The binder covers a patch of bacterial steroid delta-isomerase where a helical stretch meets several loops, a surface that mixes aromatic and aliphatic side chains with polar groups. The binder is a nanobody, and both chains are numbered sequentially rather than by an antibody scheme.

Target sequence: MDNTHKIATVHKYVEAFANSDIQLIREIYAEDAVVEDPVGSEPHVGIDAVVRFYEGAFATGARLALTGDVRCAGNAAAFPFKVIMEGIDISPIDVFEFNDAGKVVKMKAYWGG

Starting nanobody: QVQLQESGGGLVAAGGSLRLSCAASGNTSSLYRMGWYRQAPGKERELVASITVNGNAEYADSVKGRFTISRDNAKNTVYLAMASLKPEDTAVYYCAAGDLAGFGRPPDDENAYDYWGQGTQVTVSS

Predicted structure:
Amino acid sequence: MDNTHKIATVHKYVEAFANSDIQLIREIYAEDAVVEDPVGSEPHVGIDAVVRFYEGAFATGARLALTGDVRCAGNAAAFPFKVIMEGIDISPIDVFEFNDAGKVVKMKAYWGG
Amino acid sequence: QVQLQESGGGLVAAGGSLRLSCAASGNTSSLYRMGWYRQAPGKERELVASITVNGNAEYADSVKGRFTISRDNAKNTVYLAMASLKPEDTAVYYCAAGDLAGFGRPPDDENAYDYWGQGTQVTVSS
Repeated sequence: MDNTHKIATVHKYVEAFANSDIQLIREIYAEDAVVEDPVGSEPHVGIDAVVRFYEGAFATGARLALTGDVRCAGNAAAFPFKVIMEGIDISPIDVFEFNDAGKVVKMKAYWGG
Repeated sequence: QVQLQESGGGLVAAGGSLRLSCAASGNTSSLYRMGWYRQAPGKERELVASITVNGNAEYADSVKGRFTISRDNAKNTVYLAMASLKPEDTAVYYCAAGDLAGFGRPPDDENAYDYWGQGTQVTVSS
């Protein structure tokens, strides 16, 4: 997996929040994706649960702003960002793990403590 | 962690009013949903009302038109104004709060809430 695709996927993720575009979420994630956000919480398993999670986030009007470079290694990309949402003050790091088809199969979000 | 402290419960005659408060303290920077559940003796705990940081409120059908939830984001405090109280509103009322992990879960799913108060008794006499 080259780094260009991993970095482009991170920017697509940011764009999904900017436009409340659930179809971009479906393009990013594998059918069997697992999202753990934050790490330690009950995960969202499978694309239907993942879509419901992001639909909830999009309904709040949340936006993301990258706060540093996307960092790539192996089958993964990690990126720091700030959530732009009234009343919320968190600066997570997310890690995408990609499968051989270039879809995100695992996502872990580091925040909350 | 987050701590939730309820206040405002008590005994009231049917047709009366009460106002519950719940203050959140601690690491509150990720809380987006707060709400009230209630549990009458021998019954399951049930959603009464919830409100997001954006002000979107949801109500159980049994309290619509009688109860109003509101939120003060600067104080991390949620309020439940209860009017036209009935004996069937008698219950322990629990404050609940959820962080961003609860996105995509409905407000009546207890898994949408990470933190729970100790509860405050509301008793409505006939």

All structures and effects on binding here are computed estimates that no experiment has checked. Each round makes several replacements in the parent sequence, meaning the best design so far. The starting nanobody has no reliably modelled position on the target.

Q: What does N27→I + S29→V + S30→G + Y32→K do in the binder's CDR1?

A: It is predicted to bind worse, so the parent sequence stays. Two polar side chains become hydrophobic, a serine loses its side chain and an aromatic ring gives way to a positive charge. Neither design is placed with confidence, so contacts cannot explain the difference.

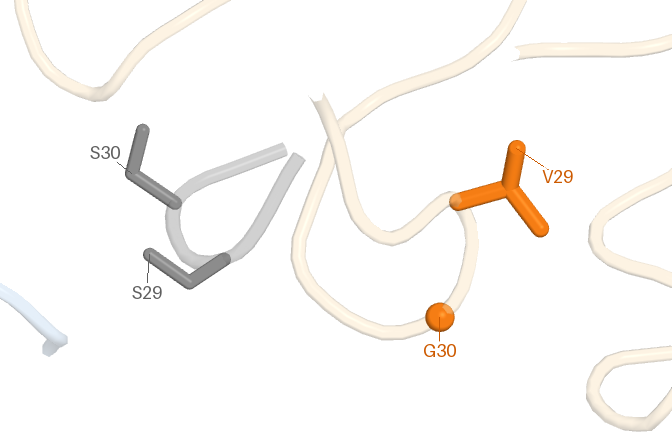
S29→V + S30→G, with the old binder laid onto the new pose, old side chains gray and new ones orange; target residues, blue in close-ups, are too distant to draw here. The close-ups each come from a single predicted structure, whose polar contacts are dashed; the discussion ignores those that don't recur across predictions.

Q: How does F103→M + R105→S in CDR3 fare?

A: It is predicted to be advantageous and becomes the parent sequence. The binder now has a credible pose, with its M103 lying against the target's helical F53, A57 and T60, while its S105 makes no lasting contact. Flexible, nonpolar methionine plausibly suits that patch, but removing a long, charged arginine could matter as much, and this round cannot separate the two.

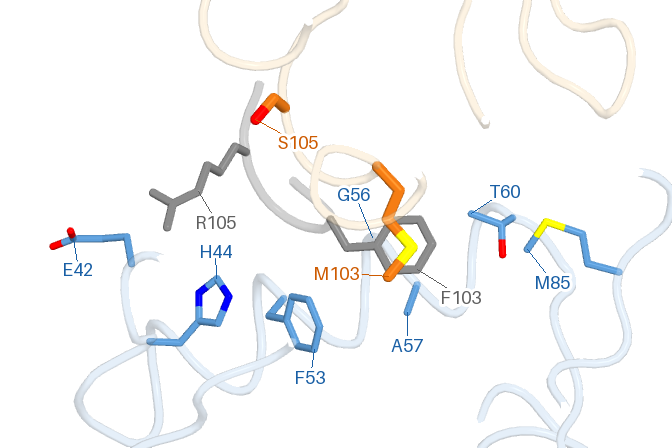
F103→M + R105→S, with target residues including F53, A57 and T60.

Q: What comes of S29→R + S30→G + V53→L + N54→Q, across CDR1 and CDR2?

A: The calculation strongly disfavors it, and it is dropped. In the parent, binder S29 hydrogen-bonds to the backbone of target D89, and binder S30 rests on target W111. Binder V53 meets target G87 and I88, while binder N54 grazes target T60 and M85. The variant has no dependable pose, perhaps because three longer side chains crowd these contacts.

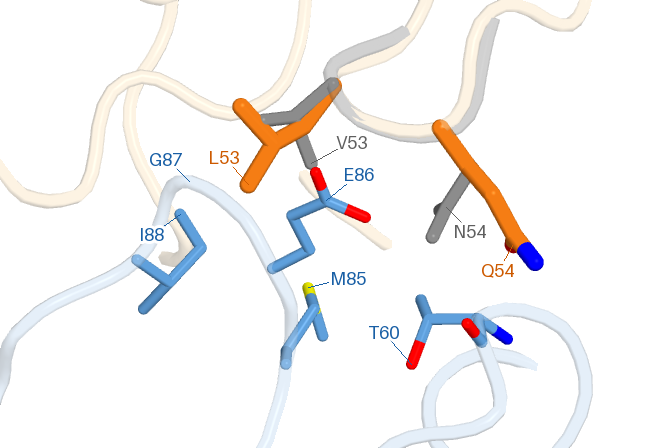
V53→L + N54→Q laid onto the parent's pose, beside target T60, M85, G87 and I88.

Q: What happens with S29→A + Y32→N in CDR1?

A: Binding is predicted to be far worse, and the pair is discarded. The parent's contacts from S29 to target D89 and from Y32 to target T60 give way to an uncertain placement. Alanine can still form backbone hydrogen bonds, so the missing serine hydroxyl or tyrosine ring may be responsible.

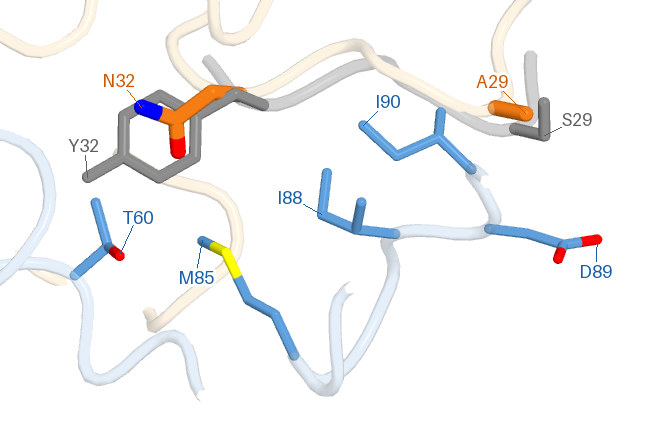
S29→A + Y32→N, with target T60, M85 and D89.

Q: How does the calculation judge A101→S + G104→Q in CDR3?

A: The pair is predicted to be tolerated, about level with the parent, and is not adopted. Binder S101 keeps alanine's contact with target W111 and adds P38. Where glycine has no steady partner, binder Q104 lies against target F53 and hydrogen-bonds to its backbone. Elsewhere, binder N54 gains a hydrogen bond to the backbone of target T60 and framework N73 reaches target G87, but binder M103 leaves T60. Extra contacts need not improve a prediction.

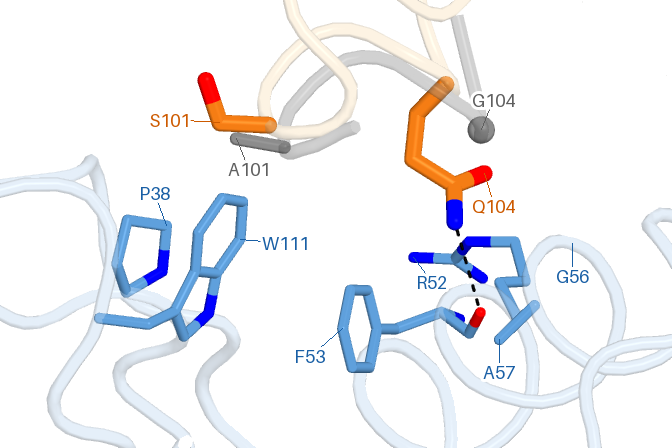
A101→S + G104→Q, with target P38, F53 and W111.

Q: What is the effect of L31→V + Y32→W + D99→L + L100→F, in CDR1 and CDR3?

A: It is predicted to be damaging and is not kept. The parent's Y32 touches target T60, and its L100 sits against target M85 and W111. Its L31 and D99 only brush target I88 and W111, respectively. The variant cannot be placed reliably, which suggests that added hydrophobic bulk is no substitute for matching shape.

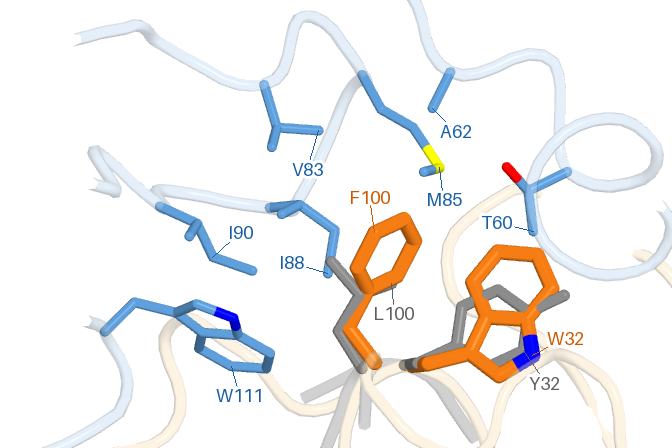
L100→F + Y32→W, with target T60, M85, I88 and W111.

Q: Where does S29→N + S30→G + Y32→D + D99→S lead?

A: The set is predicted to bind much worse, leaving the parent in place. Binder S29, S30 and Y32 contact target D89, W111 and T60 in the parent, with D99 skimming W111, whereas the variant finds no convincing pose. Glycine may loosen CDR1, and aspartate puts a charge where a ring packs, but no single cause is isolated.

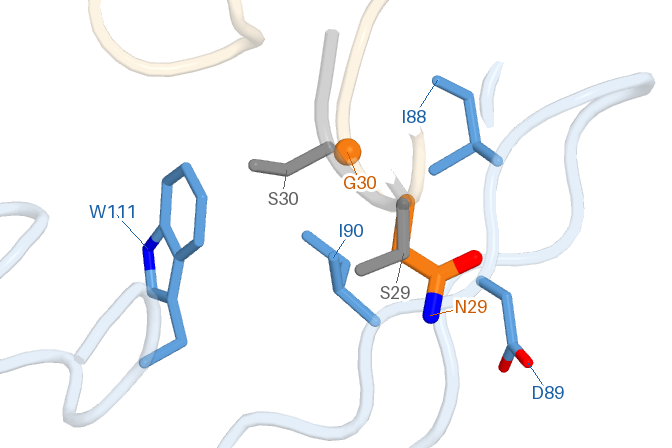
S29→N + S30→G, with target I88, D89, I90 and W111.

Q: What about A101→S + S105→V + P107→W + D108→S in CDR3?

A: The calculation is essentially indifferent, and the parent is retained. Binder S101 again touches target P38 as well as W111. Binder positions 105, 107 and 108 have no persistent target contact before or after, which probably explains why they accept such different side chains.

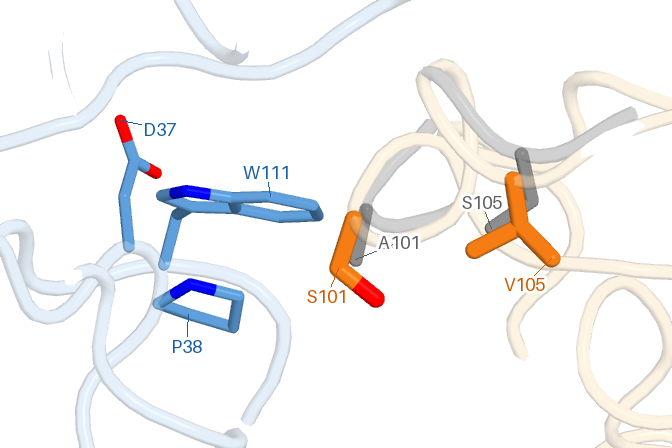
A101→S + S105→V, with target D37, P38 and W111.

Q: How does the design respond to S30→F + M103→I?

A: The pair is predicted to be severely damaging and is set aside. The parent holds S30 against target W111 and M103 against target F53, A57 and T60, but the variant's position is unresolved. Phenylalanine may be too large for serine's place, or isoleucine, branched near the backbone, may fit the helix poorly.

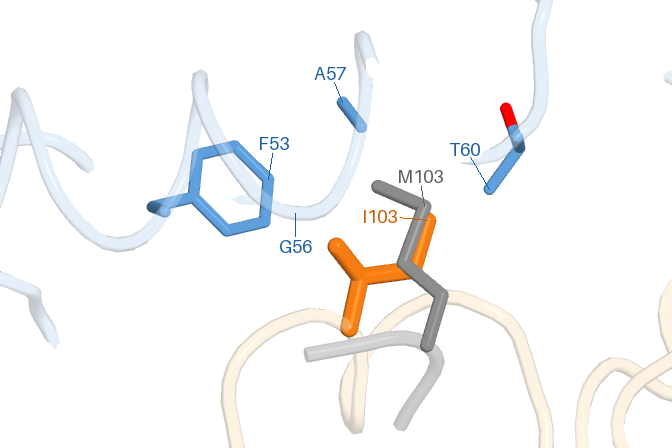
M103→I, with target F53, G56, A57 and T60.

Q: What results from S29→N + A101→S + M103→F + G104→Q?

A: It is predicted to bind far better, and all four replacements enter the parent sequence. Binder N29 preserves serine's packing and hydrogen bonds with target D89, and binder S101 adds target P38 to W111. The restored F103 covers target G56 as well as F53, A57 and T60, and binder Q104 gains a contact with target F53. Binder N54 also hydrogen-bonds to the backbone of target T60, and framework N73 meets target G87.

Since A101→S + G104→Q alone is about neutral, the gain appears to need S29→N, M103→F or both. A flat ring could lie well over the helix where glycine and alanine leave room. Its return also hints that R105→S matters in the earlier gain.

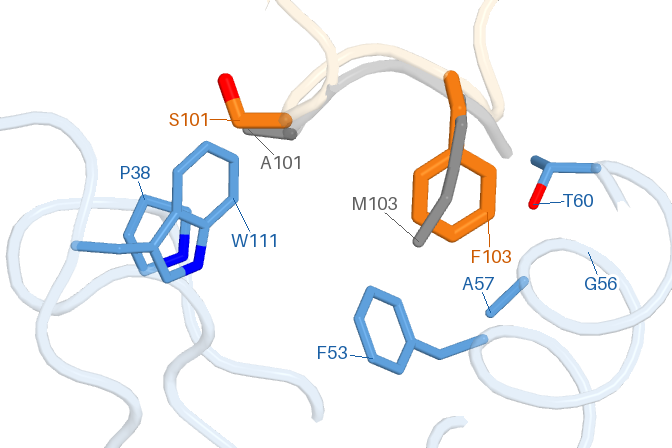
M103→F + A101→S, with target P38, F53, G56, A57, T60 and W111.

Q: What does S30→P + N54→H + L100→I + F103→W do to this parent?

A: It is heavily disfavored by the calculation and goes no further. The parent's S30 lightly touches target I88, I90 and W111, its N54 bonds to target T60, its L100 meets target W111, and its F103 covers the helix. No trustworthy pose remains. Proline restricts the backbone and tryptophan enlarges the ring, though any of the four could disturb the fit.

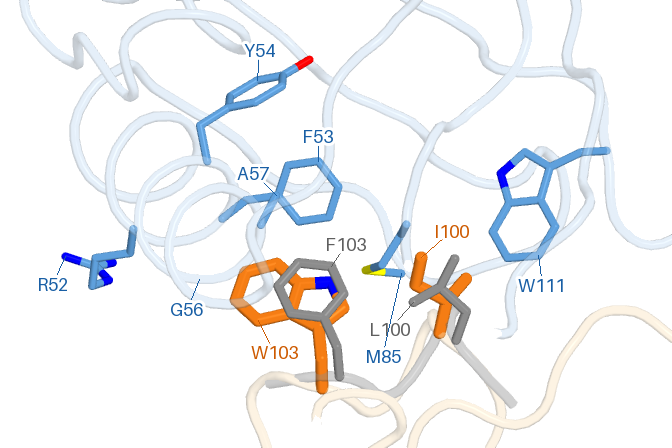
F103→W + L100→I, with target F53, G56, A57, M85 and W111.

Q: How does N29→S + S101→A + G102→R + Q104→L compare?

A: Predicted binding is far worse, so the parent stands. Its N29 contacts target D89, its S101 target P38 and W111, and its Q104 target F53, while the variant has no clear placement. S29 and A101 both occur in an earlier bound model, so suspicion falls more on R102 and L104. Binder G102 has no steady target contact, but its small size or flexibility may help shape the loop.

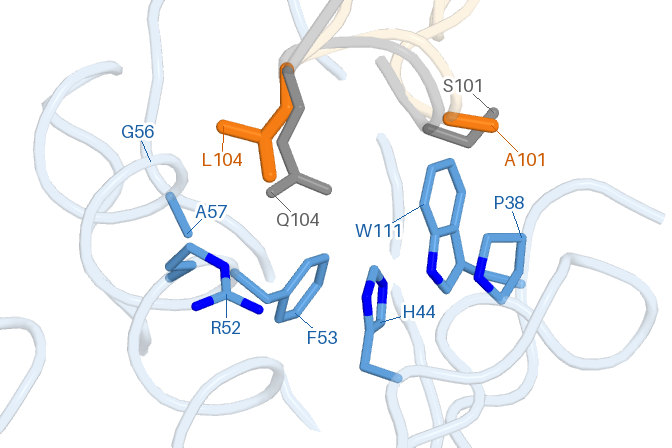
Q104→L + S101→A laid onto the parent's pose, near target P38, F53 and W111.

Q: What is predicted for Y32→F + V53→L + N54→T + Q104→Y?

A: The set is strongly disfavored and is not carried forward. In the parent, binder Y32 lies on target T60 and M85, and binder V53 on target M85, G87 and I88. Binder N54 and Q104 engage target T60 and F53, respectively. The variant's pose is uncertain, so the contacts cannot show whether the subtle changes at 32 and 53 or the other two cause the loss.

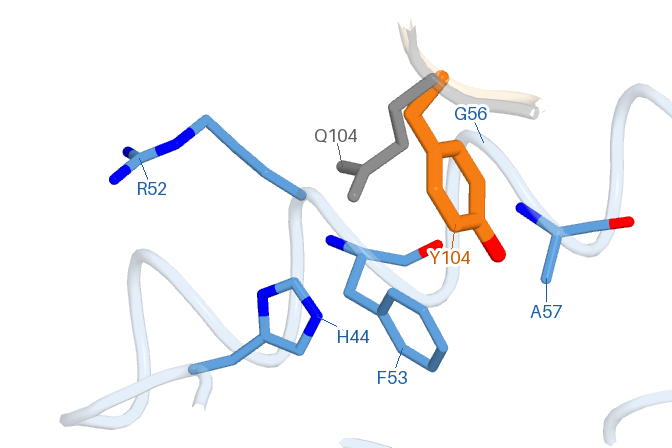
Q104→Y laid onto the parent's pose, near target H44, R52 and F53.

Q: And S30→Y + Q104→E?

A: This pair is predicted to be very damaging, and the parent is unchanged. Binder S30 sits at the edge of target I88, I90 and W111, and binder Q104 rests on target F53. The variant cannot be positioned with confidence. Tyrosine may not fit, and glutamate, although shaped like glutamine, brings a charge that could be costly beside a nonpolar ring.

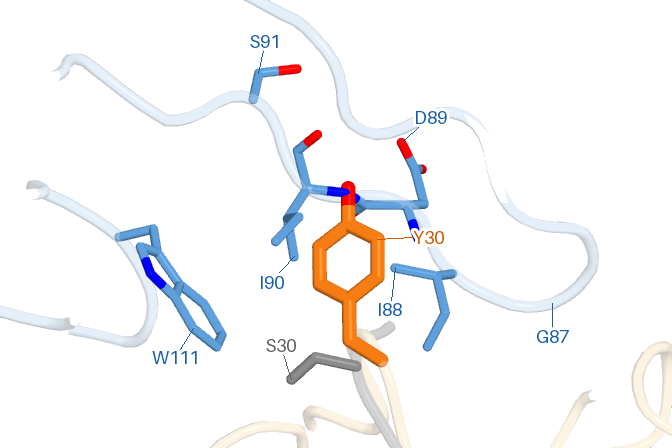
S30→Y laid onto the parent's pose, near target I88, I90 and W111.

Q: What follows from S30→L + L31→W + L100→Q + Q104→T?

A: The variant is predicted to bind much worse and is dropped. The parent's S30 and L31 both skim target I88, while its L100 and Q104 lean on target W111 and F53. With no reliable new pose, one can only infer that a bulkier CDR1, a polar neighbor for W111 or a shorter side chain at 104 suits the surface poorly.

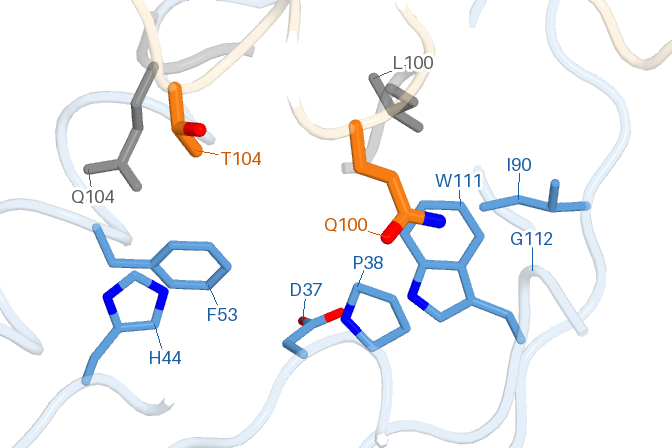
L100→Q + Q104→T laid onto the parent's pose, near target P38, F53 and W111.

Q: What if two CDR3 side chains trade places, as L100→F + F103→L?

A: The calculation sharply disfavors the swap, so it is not kept. The parent sets leucine against target W111 and phenylalanine against the target helix, while the variant lacks a settled pose. Overall composition is identical, suggesting that the location of each hydrophobic shape matters.

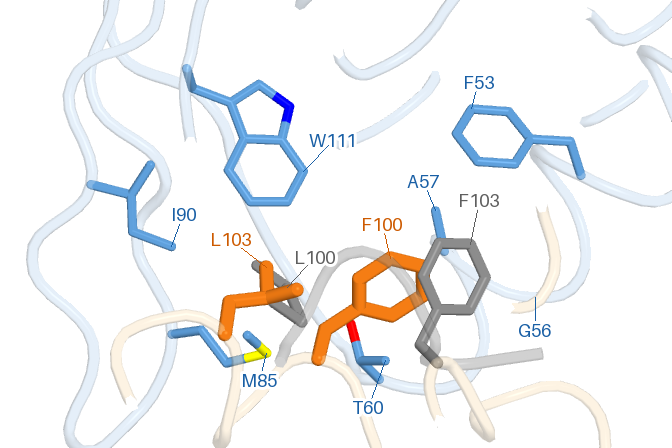
L100→F + F103→L, with target F53, A57, T60, M85 and W111.

Q: How does V53→R + Q104→R turn out?

A: It is predicted to be highly damaging, and the parent remains. Binder V53 nestles against target M85, G87 and I88, and binder Q104 against target F53, but the variant has no firm placement. These largely nonpolar partners probably offer little compensation for burying long, charged arginines.

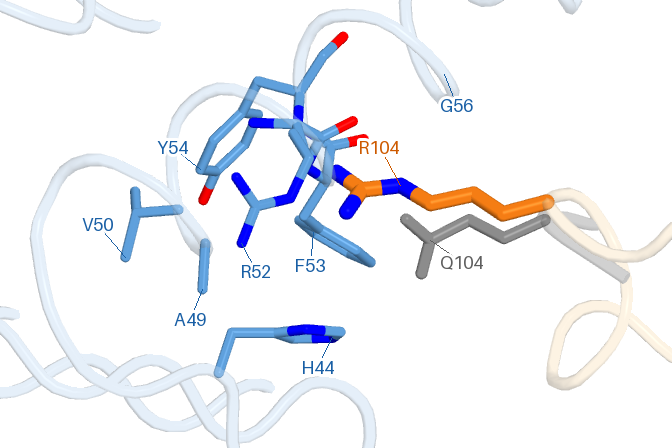
Q104→R laid onto the parent's pose, near target H44, R52 and F53.

Q: What does Y32→S + V53→I bring?

A: Binding is predicted to be far worse, and neither replacement is adopted. The parent's Y32 and V53 both touch target M85, with Y32 also reaching T60 and V53 reaching G87 and I88. The variant yields no dependable model of the complex. Serine may leave a gap, or isoleucine's extra carbon may crowd the target loop.

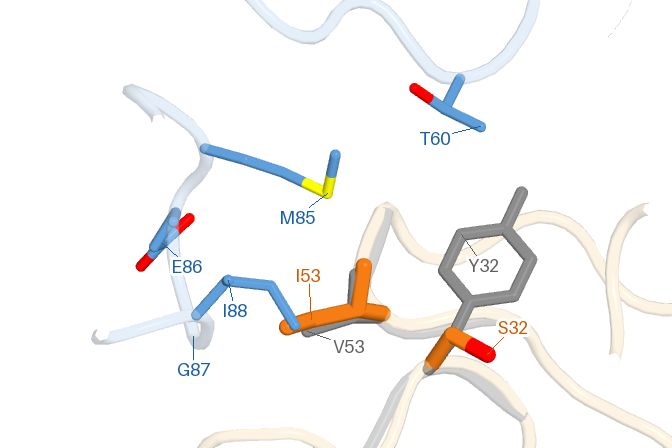
V53→I + Y32→S laid onto the parent's pose, near target T60, M85, G87 and I88.

The best design overall is: QVQLQESGGGLVAAGGSLRLSCAASGNTNSLYRMGWYRQAPGKERELVASITVNGNAEYADSVKGRFTISRDNAKNTVYLAMASLKPEDTAVYYCAAGDLSGFQSPPDDENAYDYWGQGTQVTVSS

It differs from the start by S29→N + A101→S + G104→Q + R105→S, with position 103 back at phenylalanine. It is predicted to bind far better than the starting nanobody, through an interface modelled with moderate confidence.

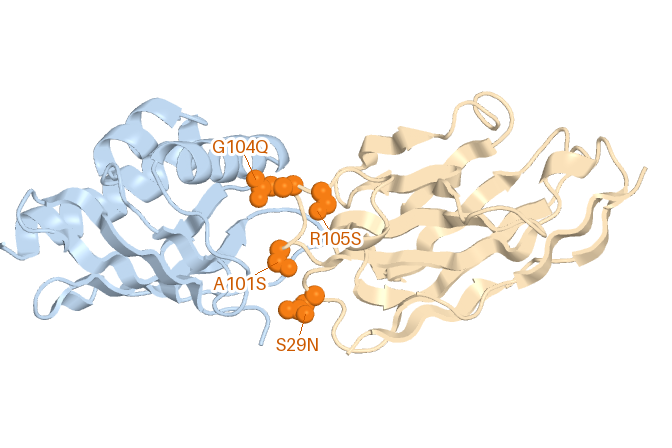
The whole final complex, with the target pale blue, the binder pale orange and side chains that differ from the start as orange spheres.

Against this target, the predictions favor a CDR3 with phenylalanine at 103 over the target's F53, G56, A57 and T60, and neutral glutamine at 104 beside it, though methionine and glycine there also support a pose. They favor leucine at 100 and a small residue at 101 against target W111. In CDR1, they favor asparagine or serine at 29, paired through the backbone with target D89, serine at 30, and tyrosine at 32 on target T60 and M85. In CDR2, compact V53 fits the target's M85, G87 and I88, and N54 hydrogen-bonds to the backbone of target T60, with framework N73 adding a contact to target G87. Binder positions 105, 107 and 108 appear more permissive, although arginine at 105 may be unhelpful.

The predictions argue against glycine, proline or bulk at binder position 30, replacing Y32 or N54, enlarging V53, reshaping L100, putting isoleucine, leucine or tryptophan at 103, and placing a charged or large hydrophobic side chain at 104. Because every replacement is tested alongside others, these preferences are inferences from combinations.